User: Which surface of this acyl-CoA thioesterase does the binder cover?

Target sequence: MSEDAKPVSASRLVLAQEMTPQDANPAGNVHGGNIMKLADSAAGVVSIRHSGRNCVTAAVDHFEFHAPVYVGNLVTLYASLNYVGRTSMEVGVRVEAEDPRTGKKTHTNSSYILMVALDDDGRPVEVPRLILETEEDRRRNEKARQRAIARRERKVRGTPDANPGTR

Starting binder: MIEIEDGDYVARIEMDDDGDIWLEIYKKGEDEPLFTFVFAKDFVDDFKEMGRDILDNIFSVAKEAFKKLR

Co-folded model of the target and the binder:
């Protein structure tokens, strides 16, 4: 039986990287795609640690950009599991940018990345349960459930009616 | 609104009434996005004097999202 349960802390990742001119536009603003790529990589590692399996990104809901990242910033990503379903996992990733000259830290991004574990045939496979050890673990888990509900509700919003000039 | 196609996928970019910009990546024929990104108004405002740079930033996210889905 491979149904072992694992705590949130067992898969948690901290990833840090200094931003260079290659990561940015000529004005020194780091491309958002580079930040997204790092976050996705962090979510991949967390989900692989938990499942012991190859994992793929099934959805992103959603990735928030709050503040720019600049060349010379130290970018730190904090990734941990919020919620585990049968074959799926939601990884929360928080991104901070620090100006090392001043020590100023800015929360630049949050993301909730949905991962699916795959067996050797590329089919979804069951993952271990998630042990919620702390009140913070439980709070994040509940919020992840709420995000799943909100995602479904957003899916049905914008249904057009037959009259011109609406949605 | 801006739409960009890449194979089986479409990126849709819109500004909402609050000034946030939404980037959503859909598989063609589906109503629910696979990837959703939100660029907050404050983030957008930091680029408003450089308008082109915000679109380049958003396009870089869309490009990376398309790579991930292929």
């Amino acid at each position: 039986m491979s149904e072992d349960a694992k705590p949130v802390s067992a898969s948690r990742l901290v990833l840090a990287q200094e931003m260079t001119p290659q990561d940015a536009n000529p004005a020194g603003n780091v491309h958002g795609g580079n930040i997204m790529k790092l976050a996705d990589s962090a979510a991949g590692v967390v989900s692989i640690r938990h499942s012991g399996r190859n994992c793929v990104t099934a959805a992103v809901d959603h990735f928030e950009f709050h503040a720019p990242v600049y060349v010379g910033n130290l970018v730190t990503l904090y990734a941990s599991l919020n919620y585990v379903g049968r074959t799926s996992m939601e990884v929360g990733v928080r991104v901070e940018a620090e100006d090392p000259r001043t020590g100023k830290k800015t929360h630049t991004n949050s993301s909730y990345i949905l991962m699916v574990a795959l067996d050797d045939d590329g089919r979804p496979v069951e993952v271990p349960r998630l042990i919620l050890e702390t009140e913070e673990d439980r709070r994040r888990n509940e919020k992840a459930r709420q995000r799943a509900i909100a995602r479904r509700e957003r899916k049905v919003r914008g249904t057009p009616d037959a009259n011109p000039g609406t949605r | 609104m801006i739409e960009i196609e890449d194979g089986d996928y479409v990126a849709r970019i819109e500004m909402d009434d609050d000034g946030d910009i939404w980037l959503e990546i859909y598989k063609k024929g589906e109503d629910e996005p696979l990837f959703t990104f939100v660029f907050a108004k404050d983030f957008v405002d930091d680029f408003k004097e450089m308008g082109r740079d915000i679109l380049d930033n958003i396009f870089s996210v869309a490009k990376e999202a398309f790579k991930k889905l292929r």

Reply: It covers an exposed strand edge, a neighbouring helix and the flanking loops. The binder's fourth strand pairs with the target backbone at Val60, Phe63 and Phe65. Its first helix lies over target Pro68, and its second runs along the target helix from Gly32 to Asp40. All structures and effects on binding here come from a model's assessment of the interface, not from measurement. Each round is compared with the reference, the best design so far.

User: Gain, loss or no change from binder replacement Phe43Tyr?

Reply: No change is predicted. Either ring, on the first helix, covers target Phe65 through Pro68. Binder Asp46 gains a hydrogen bond to target Tyr70, while binder Asn57 and Ser60 lose theirs to target Val30 and Gly32, perhaps cancelling the benefit. The starting design remains the reference.

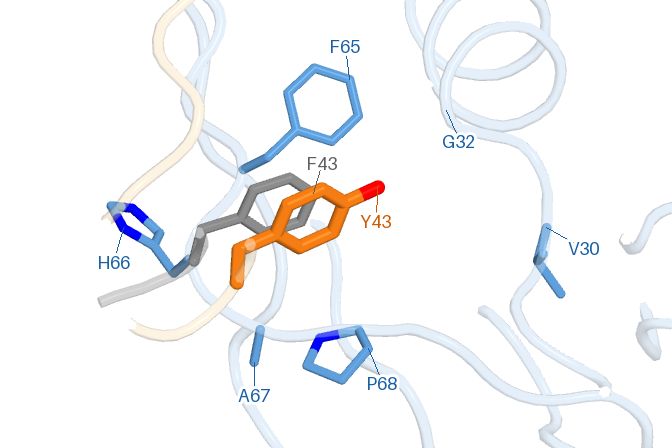
Phe43Tyr, old side chain gray and new orange, with target residues including Phe65 and Pro68 in blue. Here and below, any dashes link polar atoms that lie close in one sampled model; some don't hold up in repeat predictions, and the text doesn't count them.

User: Determine whether binding rises after Phe35Ala.

Reply: No, predicted binding falls. From the pairing strand, phenylalanine reaches target Met36, Thr57, Ala59 and Val60. Alanine reaches only Val60, and its methyl group probably leaves this largely nonpolar patch underfilled.

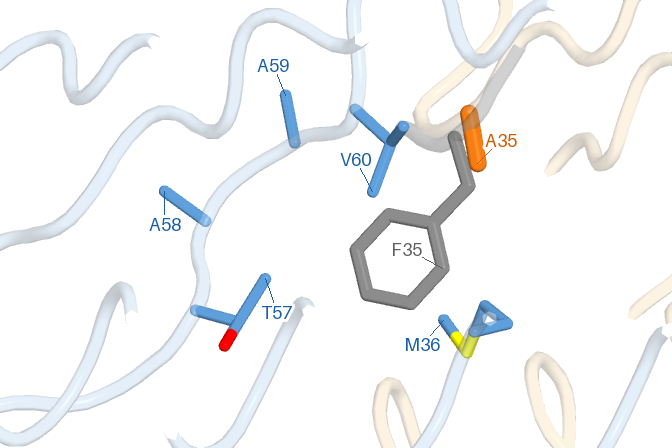
Phe35Ala with target Met36, Thr57, Ala59 and Val60.

User: What is your best estimate: does Phe35Trp strengthen, weaken or preserve binding?

Reply: Weakens it, by this estimate. Tryptophan meets the same target residues as phenylalanine, but binder Lys68 loses touch with target Thr57. The larger ring may crowd its neighbours.

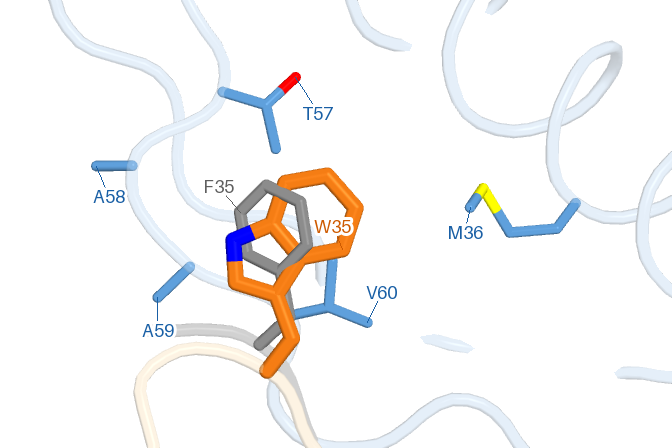
Phe35Trp with target Met36, Thr57, Ala59 and Val60.

User: Does Glu24Asp/Phe37Trp favour binding or disfavour it?

Reply: Strongly disfavours it in the prediction, which no longer places the binder reliably. Glu24, on the third strand, has no lasting target contact, whereas Phe37 nestles against target Met36, Phe63 and Phe65. Overfilling that hydrophobic site is plausible, though neither replacement is tested alone.

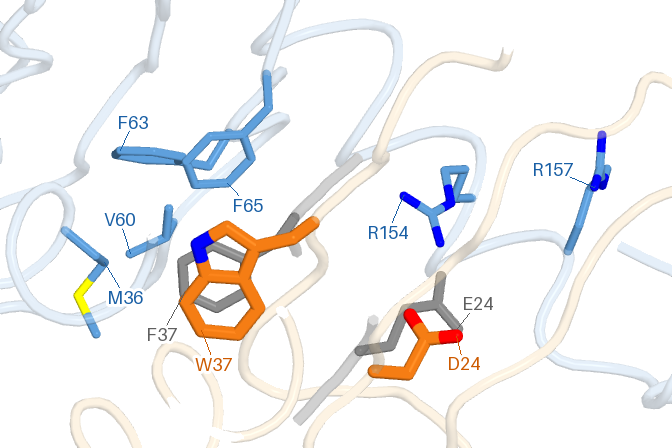
Glu24Asp/Phe37Trp with target Met36, Val60, Phe63 and Phe65.

User: Gain, loss or no change from Ala40Thr/Asn57Gln?

Reply: A predicted gain. Just past the pairing strand, threonine keeps alanine's backbone bond to target Phe65, adds a side-chain hydrogen bond to that backbone and touches target His66. On the second helix, glutamine preserves asparagine's bonds to the backbone of target Val30 and Gly32. Binder Met50 also gains contact with target Tyr70, and binder Arg52 bonds to target Asn29. The credit cannot be divided, and both replacements enter the reference.

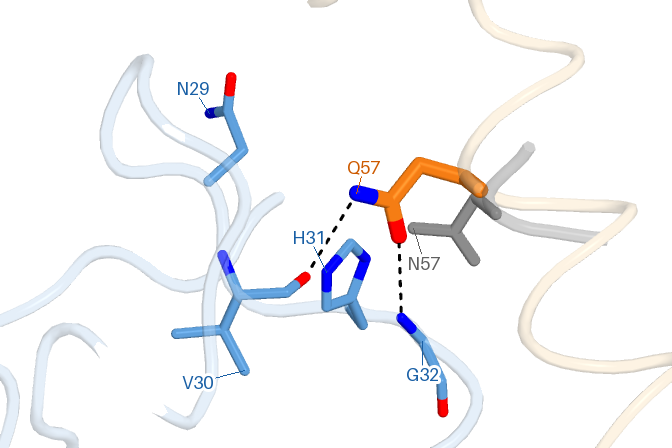
Asn57Gln with target Asn29, Val30, His31 and Gly32.

User: Determine whether binding rises after Asp46Asn.

Reply: No, the prediction stays flat. Both side chains rest against target Pro68 from the first helix, so the charge seems dispensable. Binder Met50 loses target Tyr70, and binder Arg52 loses target Ala27 and Asn29, without evident cost. Asp46 stays.

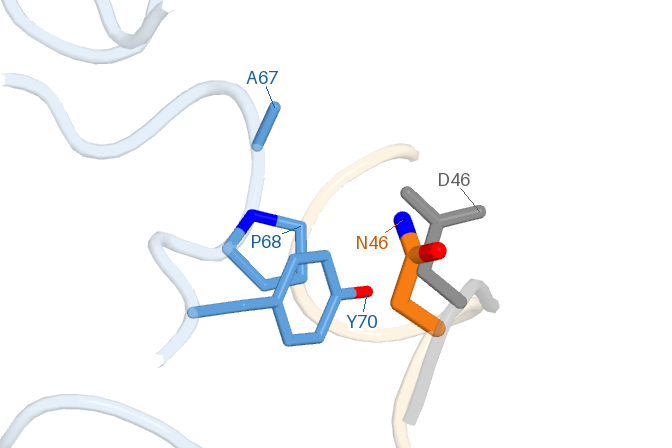
Asp46Asn with target Ala67, Pro68 and Tyr70.

User: Would you estimate that Phe43Tyr strengthens, weakens or preserves binding in this reference?

Reply: Strengthens it, by this estimate, so Tyr43 is carried forward. The ring still covers target Phe65 through Pro68, and the contacts do not explain the gain. Since the same replacement is neutral in the starting design, its value appears to depend on Thr40, Gln57 or both.

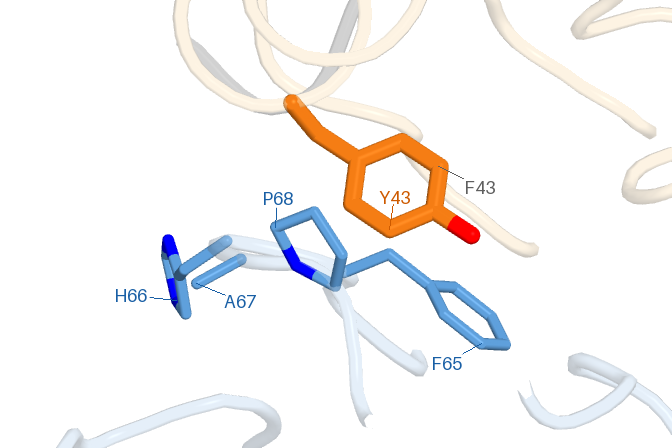
Phe43Tyr with target Phe65, His66, Ala67 and Pro68.

User: Does Val38Arg/Met50Trp favour binding or disfavour it?

Reply: Disfavours it, as modelled. Arginine keeps the strand pairing but trades valine's contact with target His62 for a salt bridge to target Glu64. Tryptophan, on the first helix, gives up methionine's hold on target Pro68 and Tyr70, and binder Arg52 loses target Ala27 and Asn29. An exposed salt bridge may be too little compensation.

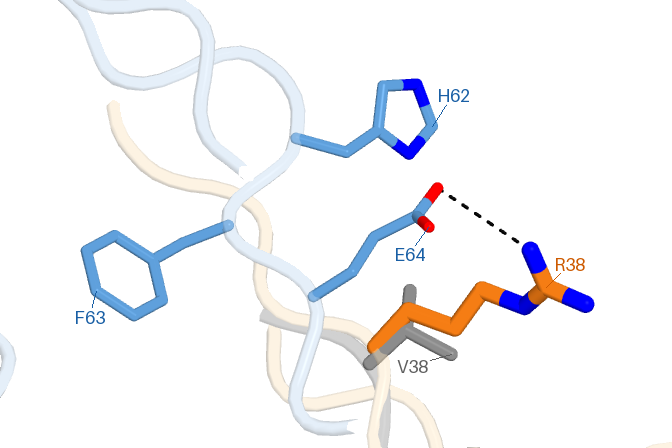
Val38Arg with target His62, Phe63 and Glu64.

User: Gain, loss or no change from Phe47Met?

Reply: A predicted loss. Phenylalanine on the first helix spans target Asn29 and Pro68, while methionine retains only Pro68. Binder Val38 also slips off target His62. A broad, rigid ring probably bridges these target loops better than a flexible chain.

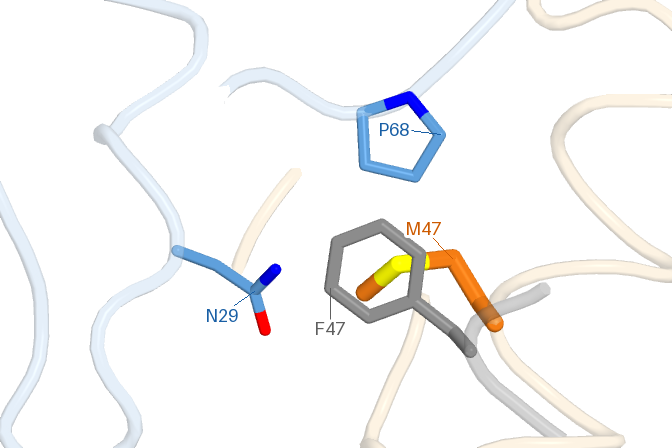
Phe47Met with target Asn29 and Pro68.

User: Determine whether binding rises after Phe35His/Phe37Tyr.

Reply: No, predicted binding falls sharply. Histidine hydrogen-bonds to the backbone of target Val60 but abandons target Met36 and Thr57. Tyrosine keeps target Met36 and Phe63 and adds Val60. Both bring polar groups into a hydrophobic region, where shedding water could be costly, and either could be responsible.

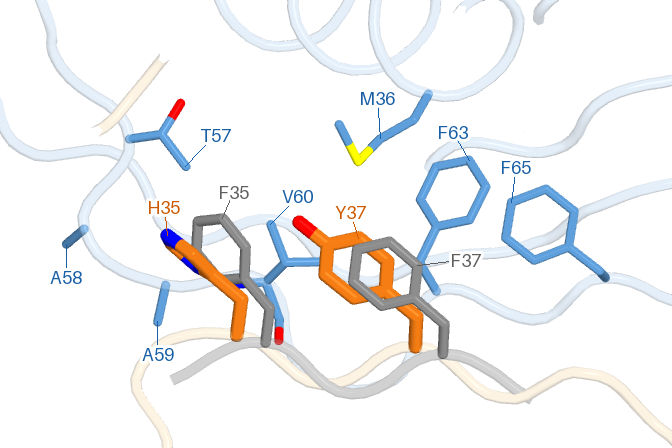
Phe35His/Phe37Tyr with target Met36, Thr57, Val60 and Phe63.

User: By your best estimate, does Phe35Met strengthen, weaken or preserve binding?

Reply: Preserves it, by this estimate, and Phe35 stays. Methionine keeps only target Val60, just as alanine does, so contacts alone cannot explain their different outcomes. Perhaps the position needs nonpolar bulk near phenylalanine's size, with alanine too small and tryptophan too large.

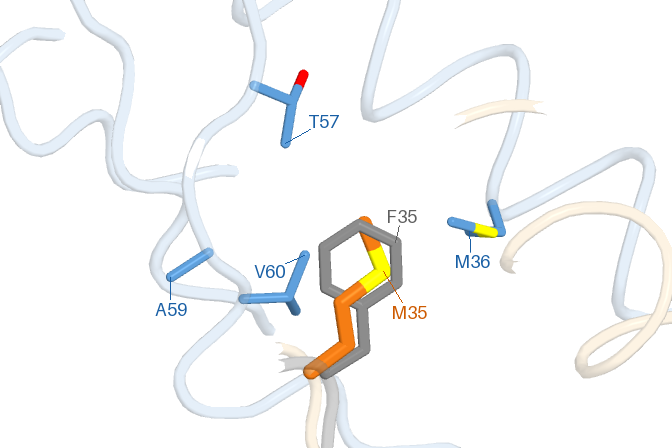
Phe35Met with target Met36, Thr57, Ala59 and Val60.

User: Does Val38Ser/Ser60Tyr favour binding or disfavour it?

Reply: Heavily disfavours it, as computed. Ser38 keeps the strand pairing and adds a hydrogen bond to target His62. On the second helix, Tyr60 touches target His31 and Gly33 but forfeits serine's bonds to the backbone of target Gly32 and Gly33. A large ring may not fit so close to the backbone, although losing valine's preference for strands could also matter.

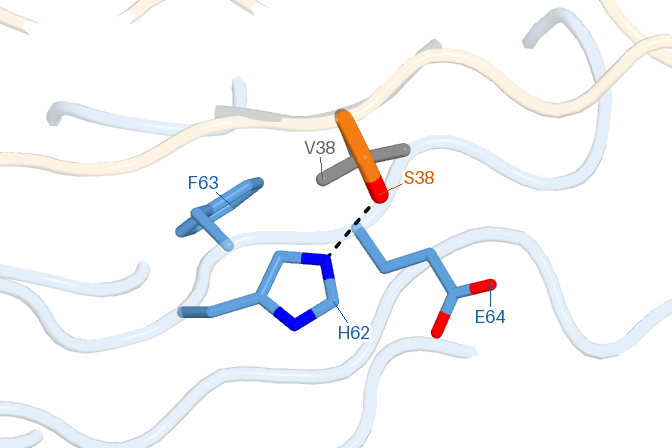
Val38Ser with target His62, Phe63 and Glu64.

User: Gain, loss or no change from Phe39Leu?

Reply: A large predicted loss. Leucine, at the end of the pairing strand, still touches target Phe65. Binder Val38 gains target Glu64, and binder Ser60 loses its bond to target Gly32. These modest shifts hardly explain the drop; aromatic contact with Phe65, or the ring's support of the binder core, may be what matters.

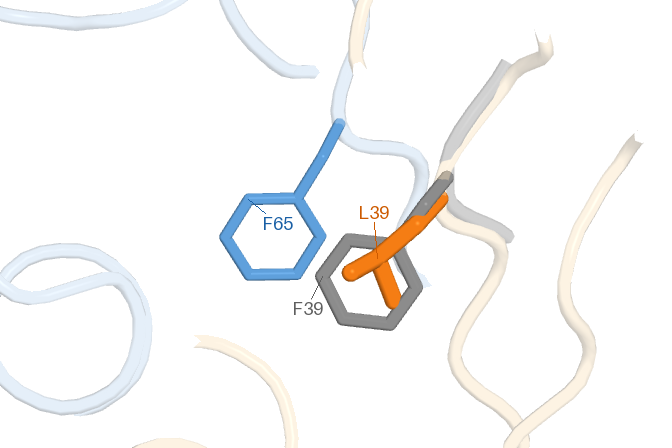
Phe39Leu with target Phe65.

User: Determine whether binding rises after Asp46Asn/Met50Gln.

Reply: No, it is predicted to stay flat. Asn46 remains against target Pro68 and hydrogen-bonds to target Tyr70. Gln50 exchanges methionine's nonpolar contacts with those residues for hydrogen bonds to target Asn29 and Tyr70. This rim seems to accept either chemistry, and the reference stands.

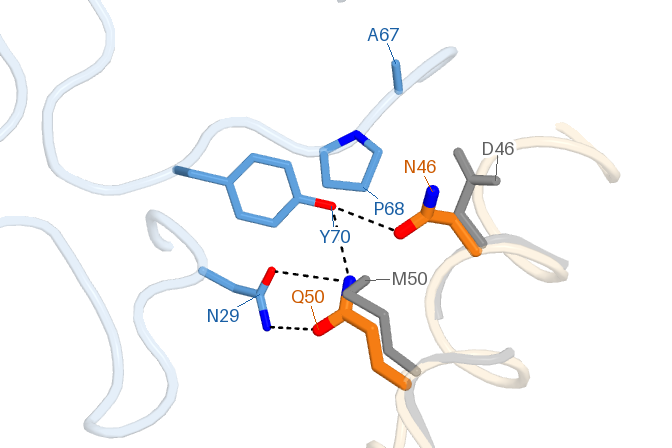
Asp46Asn/Met50Gln with target Asn29, Pro68 and Tyr70.

User: Could you estimate whether Arg52Lys/Glu64Leu strengthens, weakens or preserves binding?

Reply: Weakens it greatly, by this estimate. In its loop, Lys52 keeps arginine's contacts with target Ala27 and Asn29. On the second helix, Leu64 still meets target Gly33, Met36 and Lys37, but removes a negative charge beside that lysine. Binder Val38, Met50 and Ser60 lose target His62, Tyr70 and His31, respectively. Lost charge complementarity is a possible cause, but it is not isolated.

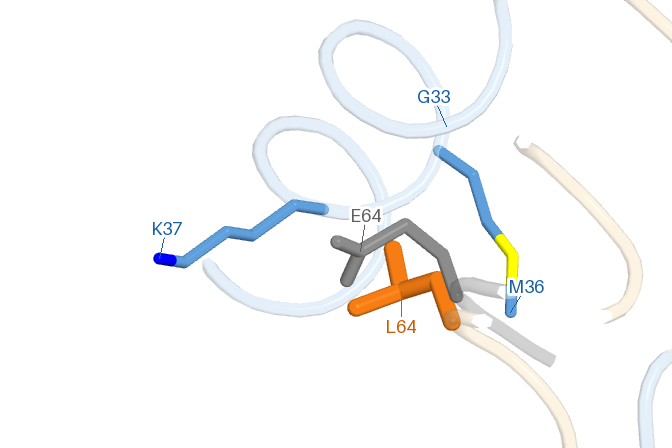
Glu64Leu with target Gly33, Met36 and Lys37.

User: Does Glu64Asp/Ala65Tyr favour binding or disfavour it?

Reply: The prediction strongly disfavours it. The shorter aspartate loses target Lys37 and only grazes the target helix. Tyrosine presses against target Met36, which alanine merely brushes, while binder Phe35 loses target Met36 and Thr57, and binder Phe47 loses target Asn29. Shorter reach, crowding or both may be responsible.

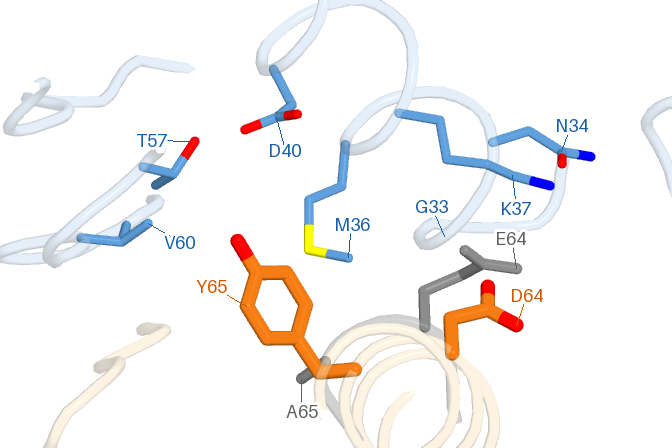
Glu64Asp/Ala65Tyr with target Gly33, Met36 and Lys37.

User: Gain, loss or no change from Val38Ala/Arg52Lys?

Reply: A steep predicted loss. Alanine keeps the backbone pairing but loses target His62, and lysine now only skims target Ala27 and Asn29. Alanine also suits strands less well than valine, though the replacements' separate effects are unknown.

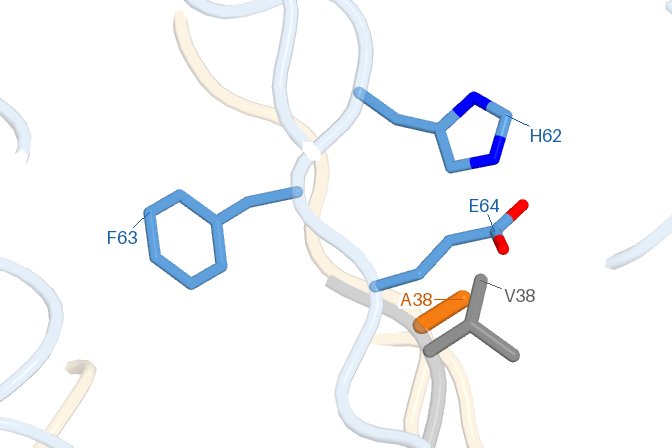
Val38Ala with target His62, Phe63 and Glu64.

User: Determine whether binding rises after Phe47Met/Ala65Gln.

Reply: No, predicted binding falls a long way. Met47 again keeps target Pro68 and loses Asn29. Gln65 makes as little contact with target Met36 as alanine does, yet binder Phe35 loses target Met36 and Thr57, just as with Tyr65. The drop exceeds that for Phe47Met alone, suggesting that bulk at binder position 65 disturbs the nearby packing.

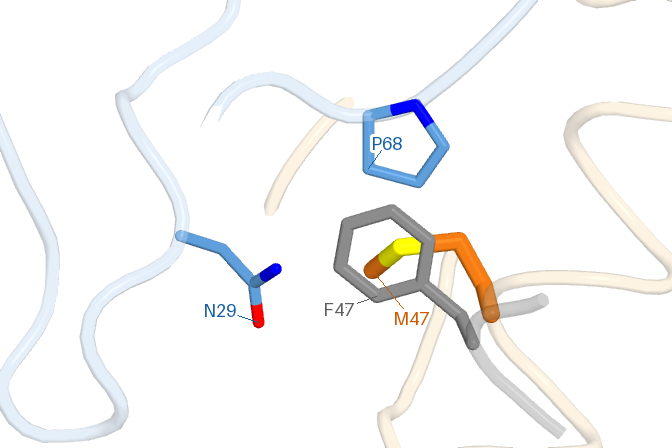
Phe47Met with target Asn29 and Pro68.

User: Which design is best overall?

Reply: The one carrying Ala40Thr/Phe43Tyr/Asn57Gln. Its interface is confidently modelled, and it is predicted to bind far better than the starting design.

Final binder: MIEIEDGDYVARIEMDDDGDIWLEIYKKGEDEPLFTFVFTKDYVDDFKEMGRDILDQIFSVAKEAFKKLR

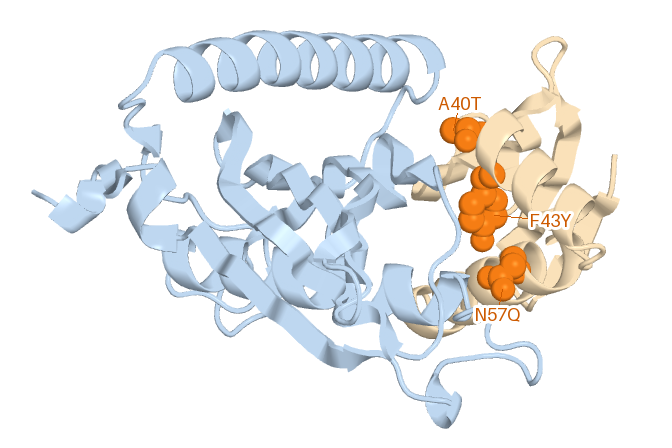
The final complex, target pale blue and binder pale orange, with side chains that differ from the start as orange spheres.

User: What does this target want from a binder?

Reply: The predictions favour a strand paired with the target's edge from Val60 to Phe65, backed by well-fitted hydrophobic side chains. Binder position 35 takes phenylalanine or methionine, while alanine and tryptophan fare worse. Phenylalanine is preferred at binder position 39, against target Phe65, and at 47, between target Asn29 and Pro68. Binder Thr40 and Gln57, which hydrogen-bond to the target backbone, are favoured together, and in their company so is Tyr43.

Evidence from paired replacements is less certain, but supports keeping binder Phe37 by target Met36, Val38 by His62, Arg52 by Asn29, a small Ser60 by Gly32, Glu64 by Lys37 and a small Ala65. Binder positions 46 and 50 tolerate neutral polar side chains. The predictions argue against oversized or polar groups in the hydrophobic centre, and against assuming that a new hydrogen bond or salt bridge will repay lost packing.